# Fitting a nanobody to a Lactobacillus iron-sulfur cluster biosynthesis protein

How can a binder cover exposed hydrophobic side chains while satisfying the acidic and polar groups around them? That is the problem posed by this site on a Lactobacillus iron-sulfur cluster biosynthesis family protein. All structures and effects here come from a computed assessment of the modelled interface, not from measurement.

Target sequence: MSNSETVNVNIKSAAADKVKNQVEDGQIVLLSLNDGSNKYSDVGGSCAAGSRFQFVILDKQDPDFSIEVENNAGLKIYTSPAEMQYLGNDLVVDVKNAAMSLSDDSGVIDGAMTINEYKPSDQ

Starting nanobody: DVQLVESGGGSVQAGGSLRLSCAASGRILSTEYMAWFRQAPGKEREFVVAIKLSDGKPSYADSVKGRFTISVDNAKDTVYLQMNSLKPEDTAVYYCAAIRKNPYTGRYRIYWGLGTQVTVSS

Numbering is sequential along each chain. Each round mutates the incumbent, the best nanobody so far, in or near its binding loops (CDRs).

## The central patch and CDR3

What does p.Ser59Ile + p.Ile99Leu + p.Tyr108Glu do in CDR2 and CDR3?

Predicted binding is greatly reduced. In the starting binder, Ser59 grazes target Asp64, Ile99 rests on target Ile67, Pro81 and Met84, and Tyr108 lies against target Ile67 and Glu68. The variant cannot be placed reliably. A glutamate near target Glu68 may be repelled, but no mutation is isolated.

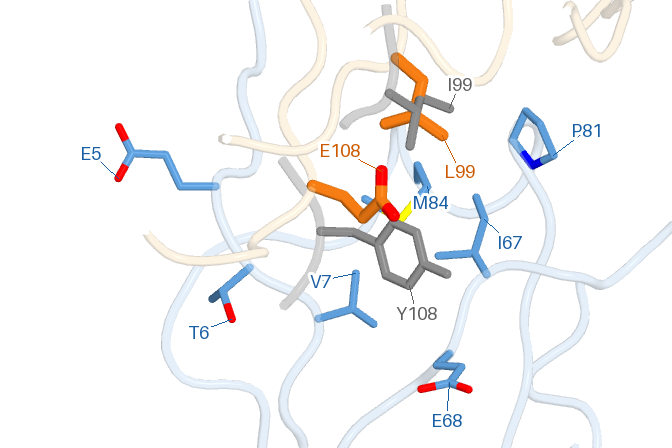
Binder p.Tyr108Glu + p.Ile99Leu near target Ile67, Glu68, Pro81 and Met84, with old side chains gray, new ones orange and target residues blue. The close-ups each come from a single predicted structure, whose polar contacts are dashed; only those that persist from model to model count as bonds in the text.

How does p.Tyr33Phe fare in CDR1?

It ranks higher and becomes the incumbent. Both rings sit against target Ile67 and Pro81, so these nonpolar neighbours may prefer a ring without a hydroxyl, which is costly to strip of water.

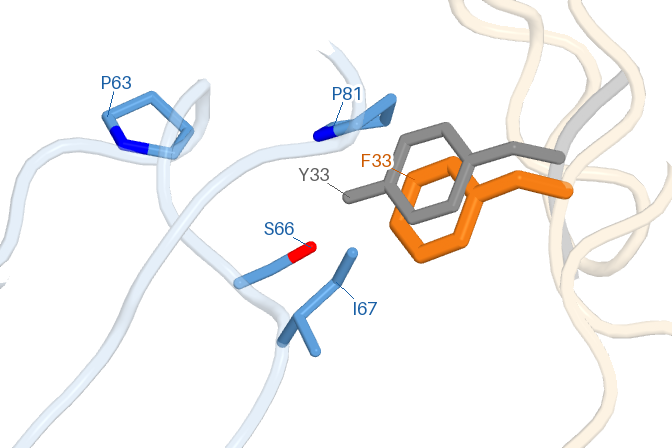
Binder p.Tyr33Phe beside target Ile67 and Pro81.

What follows from p.Tyr108Gln + p.Ile110Asn in CDR3?

The predicted effect is strongly negative. The binder's Tyr108 had covered target Ile67 and Glu68, its backbone hydrogen-bonded to that of target Thr6, while binder Ile110 met target Met84. No dependable arrangement emerges afterwards, perhaps because two polar amides replace hydrophobic surface poorly.

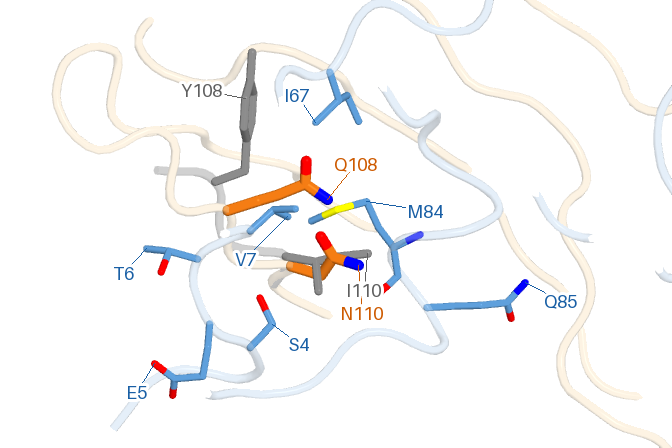
Binder p.Tyr108Gln + p.Ile110Asn, overlaid on the earlier pose, near target Thr6, Ile67 and Met84.

And p.Thr105Tyr + p.Tyr111Asn, in the same loop?

This is a poorer predicted binder. Neither position holds a steady contact before or after. Elsewhere, binder Arg45 loses its hydrogen bond to the target's Gln85 backbone, and binder Arg109 leaves target Glu5, suggesting an indirect effect through loop shape.

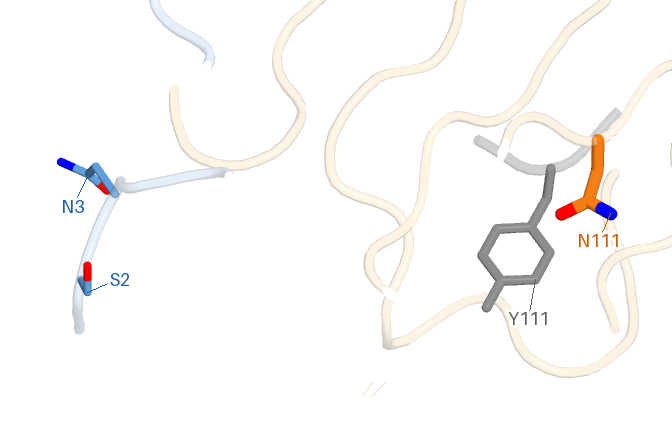
Binder p.Tyr111Asn with target Ser2 and Asn3.

What happens with p.Phe33Leu + p.Ser59Gly + p.Tyr111Asn, one in each loop?

The design ranks far lower, and its placement is uncertain. It gives up the ring against target Ile67 and Pro81, along with the serine that now hydrogen-bonds to target Asp64. Binder Tyr111 has no steady partner, yet any of the three mutations could contribute.

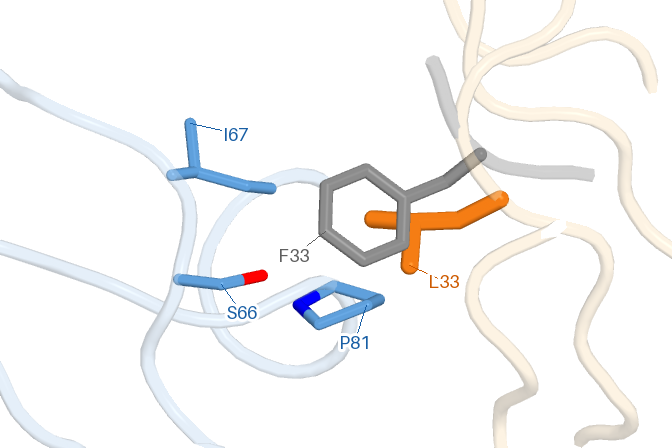
Binder p.Phe33Leu beside target Ser66, Ile67 and Pro81.

## The rim and the neighbouring rings

How does p.Glu32Arg + p.Lys57Tyr compare?

Predicted binding is improved, and both mutations carry forward. In CDR2, Lys57 only brushes target Pro63, whereas Tyr57 lies against target Pro63 and Asp64 and hydrogen-bonds to the latter. In CDR1, position 32 loses its faint contact with target Ser66. Tyrosine's ring and hydroxyl offer a plausible explanation, though removing an acid near an acidic surface may also help.

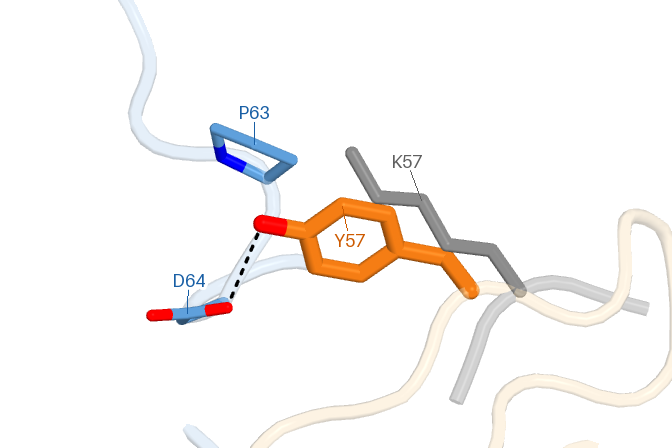
Binder p.Lys57Tyr with target Pro63 and Asp64.

What comes of p.Phe33Tyr + p.Tyr108Val?

The pair is predicted to be highly deleterious. The incumbent's two rings both meet target Ile67, but the variant has no trustworthy pose. Since the starting design accommodates Tyr33, suspicion falls on valine, which may be too short to replace Tyr108.

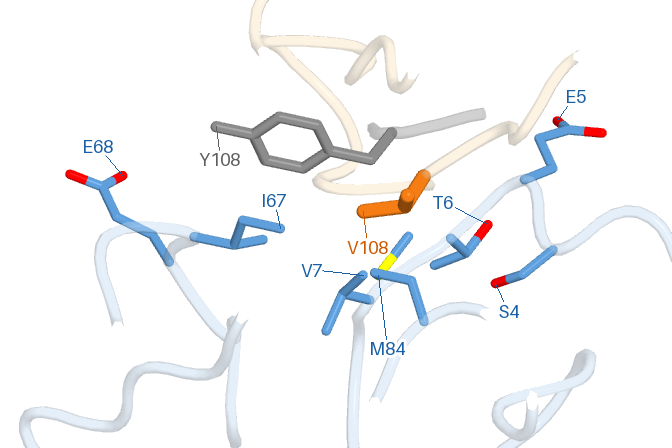
Binder p.Tyr108Val, superimposed on the earlier pose, near target Thr6, Ile67 and Glu68.

What about p.Phe33Tyr + p.Gly106Lys?

Predicted binding is essentially unchanged, so the incumbent stays. The binder's Tyr33 keeps target Ile67 and Pro81, CDR3 position 106 finds no partner either way, and framework Phe47 loses touch with target Pro81. Phenylalanine's earlier advantage may depend on context, or the lysine may offset its loss.

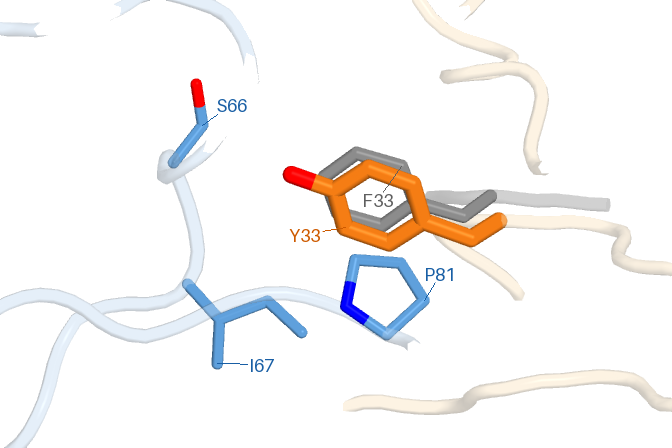
Binder p.Phe33Tyr beside target Ser66, Ile67 and Pro81.

Where does p.Phe33Thr + p.Tyr108Gln rank?

It ranks much lower. Both binder rings that cover target Ile67 are gone, including the one reaching target Pro81, and no reliable complex is modelled. Smaller polar groups probably cover this patch badly.

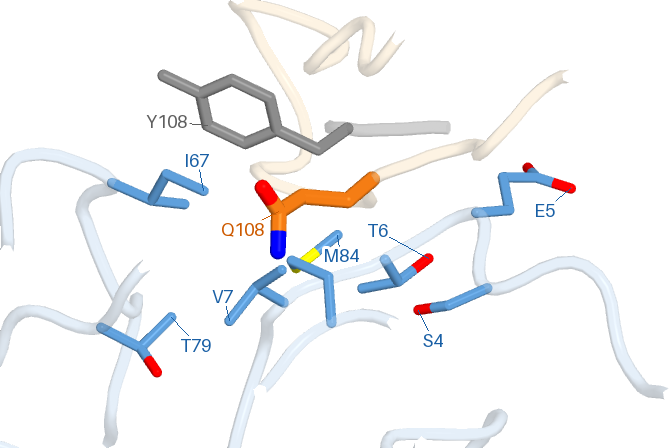
Binder p.Tyr108Gln, laid onto the earlier pose, near target Thr6, Ile67 and Met84.

## The target's N-terminal stretch and the binder's CDR1

What is the effect of p.Arg107Ile in CDR3?

It is predicted to be neutral and is not kept. Arginine both touches and hydrogen-bonds to target Thr6, while isoleucine only touches it. A backbone hydrogen bond between binder Arg45 and target Tyr86 also disappears, so these bonds seem dispensable here.

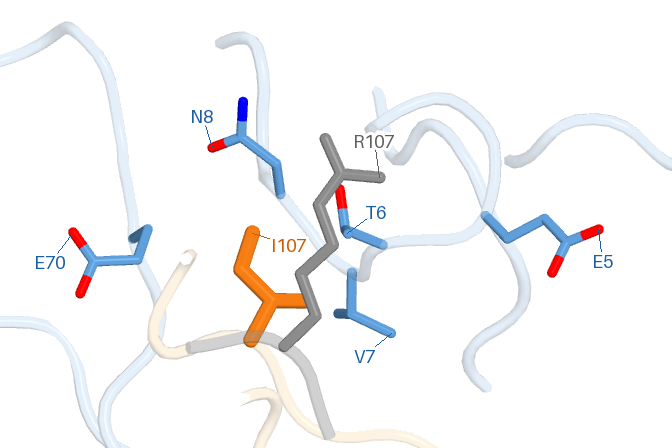
Binder p.Arg107Ile among target Thr6, Val7, Asn8 and Glu70.

How does p.Ser30Asn do in CDR1?

It ranks about level, leaving the incumbent in place. Neither side chain steadily engages the target, but the pose shifts. Target Glu5 gains a salt bridge with binder Arg32 and contact with binder Phe33 while losing binder Arg109, and binder Tyr108 leaves target Ile67. These changes may cancel.

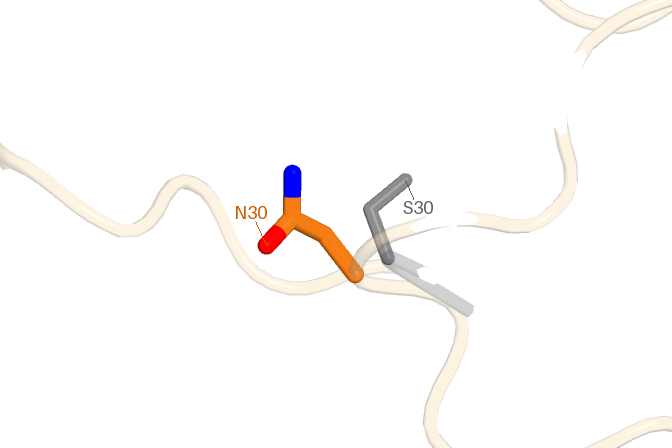
Binder p.Ser30Asn, with the old binder laid onto the new pose and no target residue near enough to draw.

What does p.Phe33Thr + p.Tyr108Met yield?

It yields a far poorer predicted binder with no settled placement. The two rings on target Ile67 are again removed. Methionine is hydrophobic but flexible, and apparently cannot sustain this interface alongside threonine.

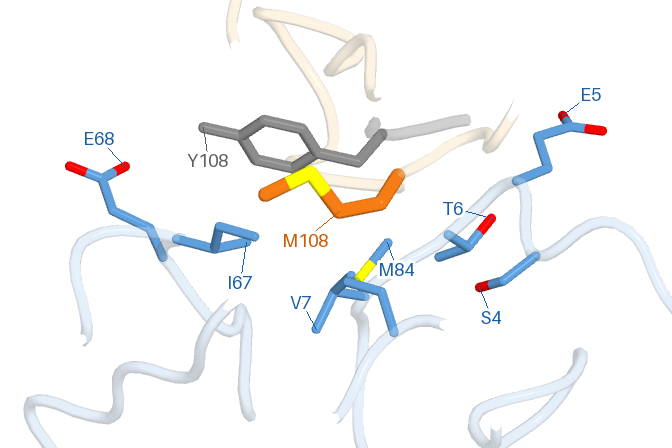
Binder p.Tyr108Met, overlaid on the earlier pose, near target Thr6, Ile67 and Glu68.

## The CDR2 face

What does p.Leu29Ser + p.Lys52Arg change?

The predicted effect is positive, giving a new incumbent. In CDR2, Lys52 scarcely reaches target Ser66, whereas Arg52 hydrogen-bonds to it, plausibly through its longer reach and additional donors. CDR1 position 29 has no steady contact in either form, although its contribution cannot be excluded.

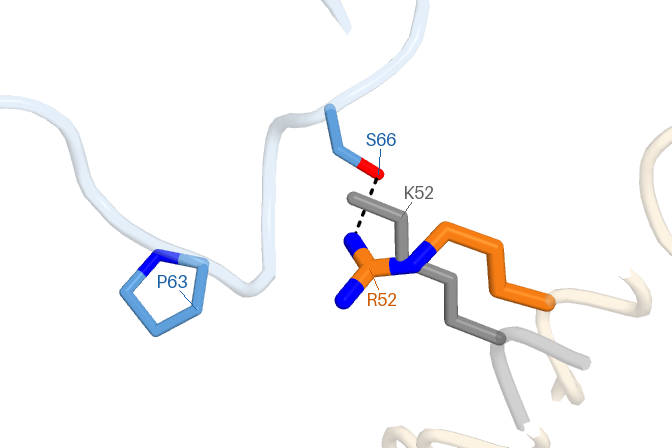
Binder p.Lys52Arg with target Pro63 and Ser66.

How does the design respond to p.Arg32Tyr + p.Ala50Trp?

Predicted binding is sharply reduced. Binder position 32 remains without a steady partner. In CDR2, Ala50 sits against target Pro81, and tryptophan keeps that contact while adding target Asp64. The contacts alone do not explain the loss, though so bulky a ring may crowd the interface.

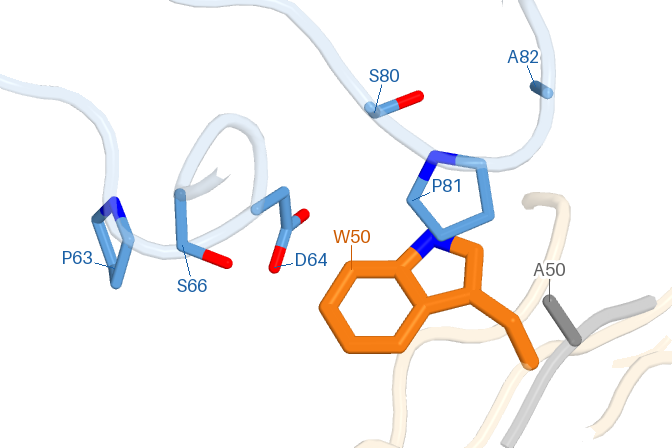
Binder p.Ala50Trp near target Asp64, Pro81 and Ala82.

## The outer parts of CDR1 and CDR3

What results from p.Ser30Asn + p.Thr31Ile + p.Arg107Ile?

The combination is predicted to be beneficial, and all three are kept. Binder Ile107 settles against target Val7 and Asn8, which arginine only skims, while binder positions 30 and 31 remain free of steady contacts. Better nonpolar packing may help, but p.Arg107Ile and p.Ser30Asn are each neutral in the earlier background, so the cause is unresolved.

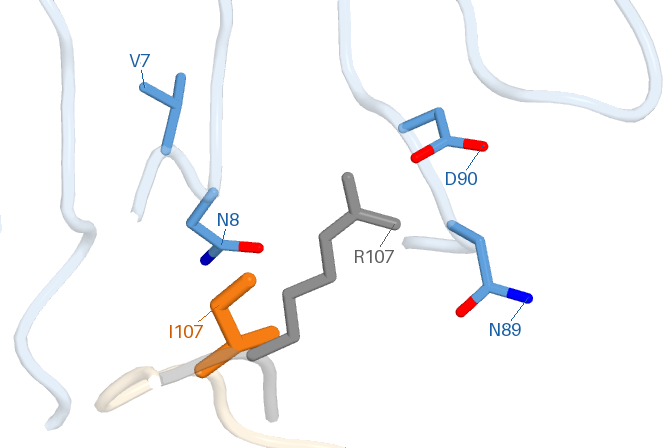
Binder p.Arg107Ile beside target Val7 and Asn8.

What does p.Tyr104Thr do in CDR3?

Predicted binding is about unchanged, and the incumbent stands. Neither residue has a lasting target contact, which may explain why this ring can be spared.

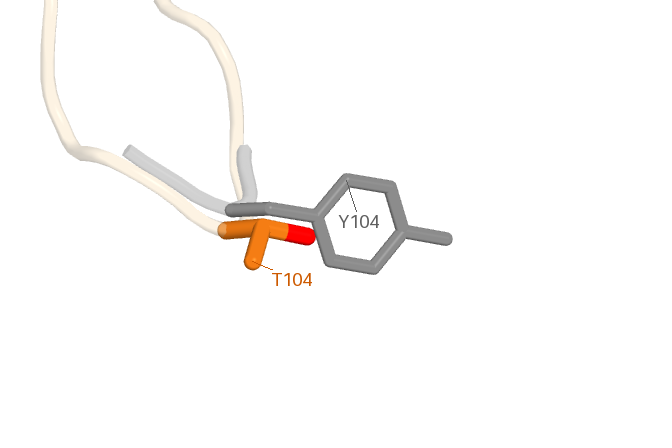
Binder p.Tyr104Thr, with no target residue close enough to draw.

## The whole interface

The best design carries p.Leu29Ser + p.Ser30Asn + p.Thr31Ile + p.Glu32Arg + p.Tyr33Phe + p.Lys52Arg + p.Lys57Tyr + p.Arg107Ile. It ranks far higher than the start, with a confidently predicted interface.

Its sequence: DVQLVESGGGSVQAGGSLRLSCAASGRISNIRFMAWFRQAPGKEREFVVAIRLSDGYPSYADSVKGRFTISVDNAKDTVYLQMNSLKPEDTAVYYCAAIRKNPYTGIYRIYWGLGTQVTVSS

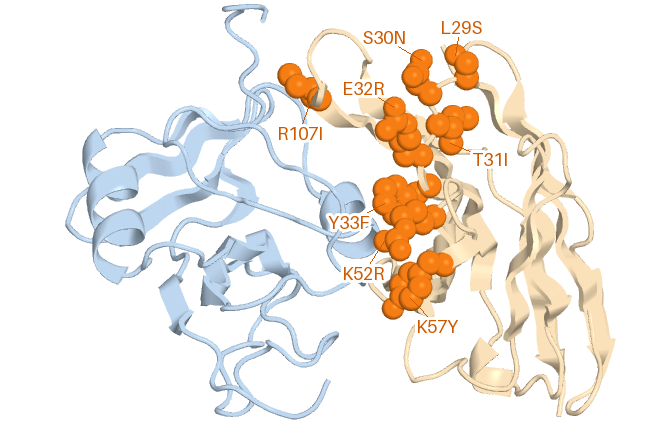
The final complex, with the target pale blue, the binder pale orange and side chains that differ from the start as orange spheres.

The predictions favor a hydrophobic centre over target Ile67, Pro81 and Met84. The binder supplies it with an aromatic residue at 33, tyrosine at 108, isoleucines at 99 and 110, and a small residue at 50, though most of these preferences are inferred from combined mutations. Framework Phe37, Phe47 and Trp112 extend the cover to target Ala82 and Gln85.

At the rim, the predictions favor hydrogen-bond donors: binder Arg52 for target Ser66 and the Pro63 backbone, and binder Tyr57 and Ser59 for target Asp64. Binder Lys101 and Tyr108 engage target Glu68, while binder position 107 accepts arginine or isoleucine. The changes to avoid are those found in lower-ranking combinations, chiefly non-aromatic residues at 33 or 108, bulk at 50, and loss of the binder's Ser59 or Tyr111.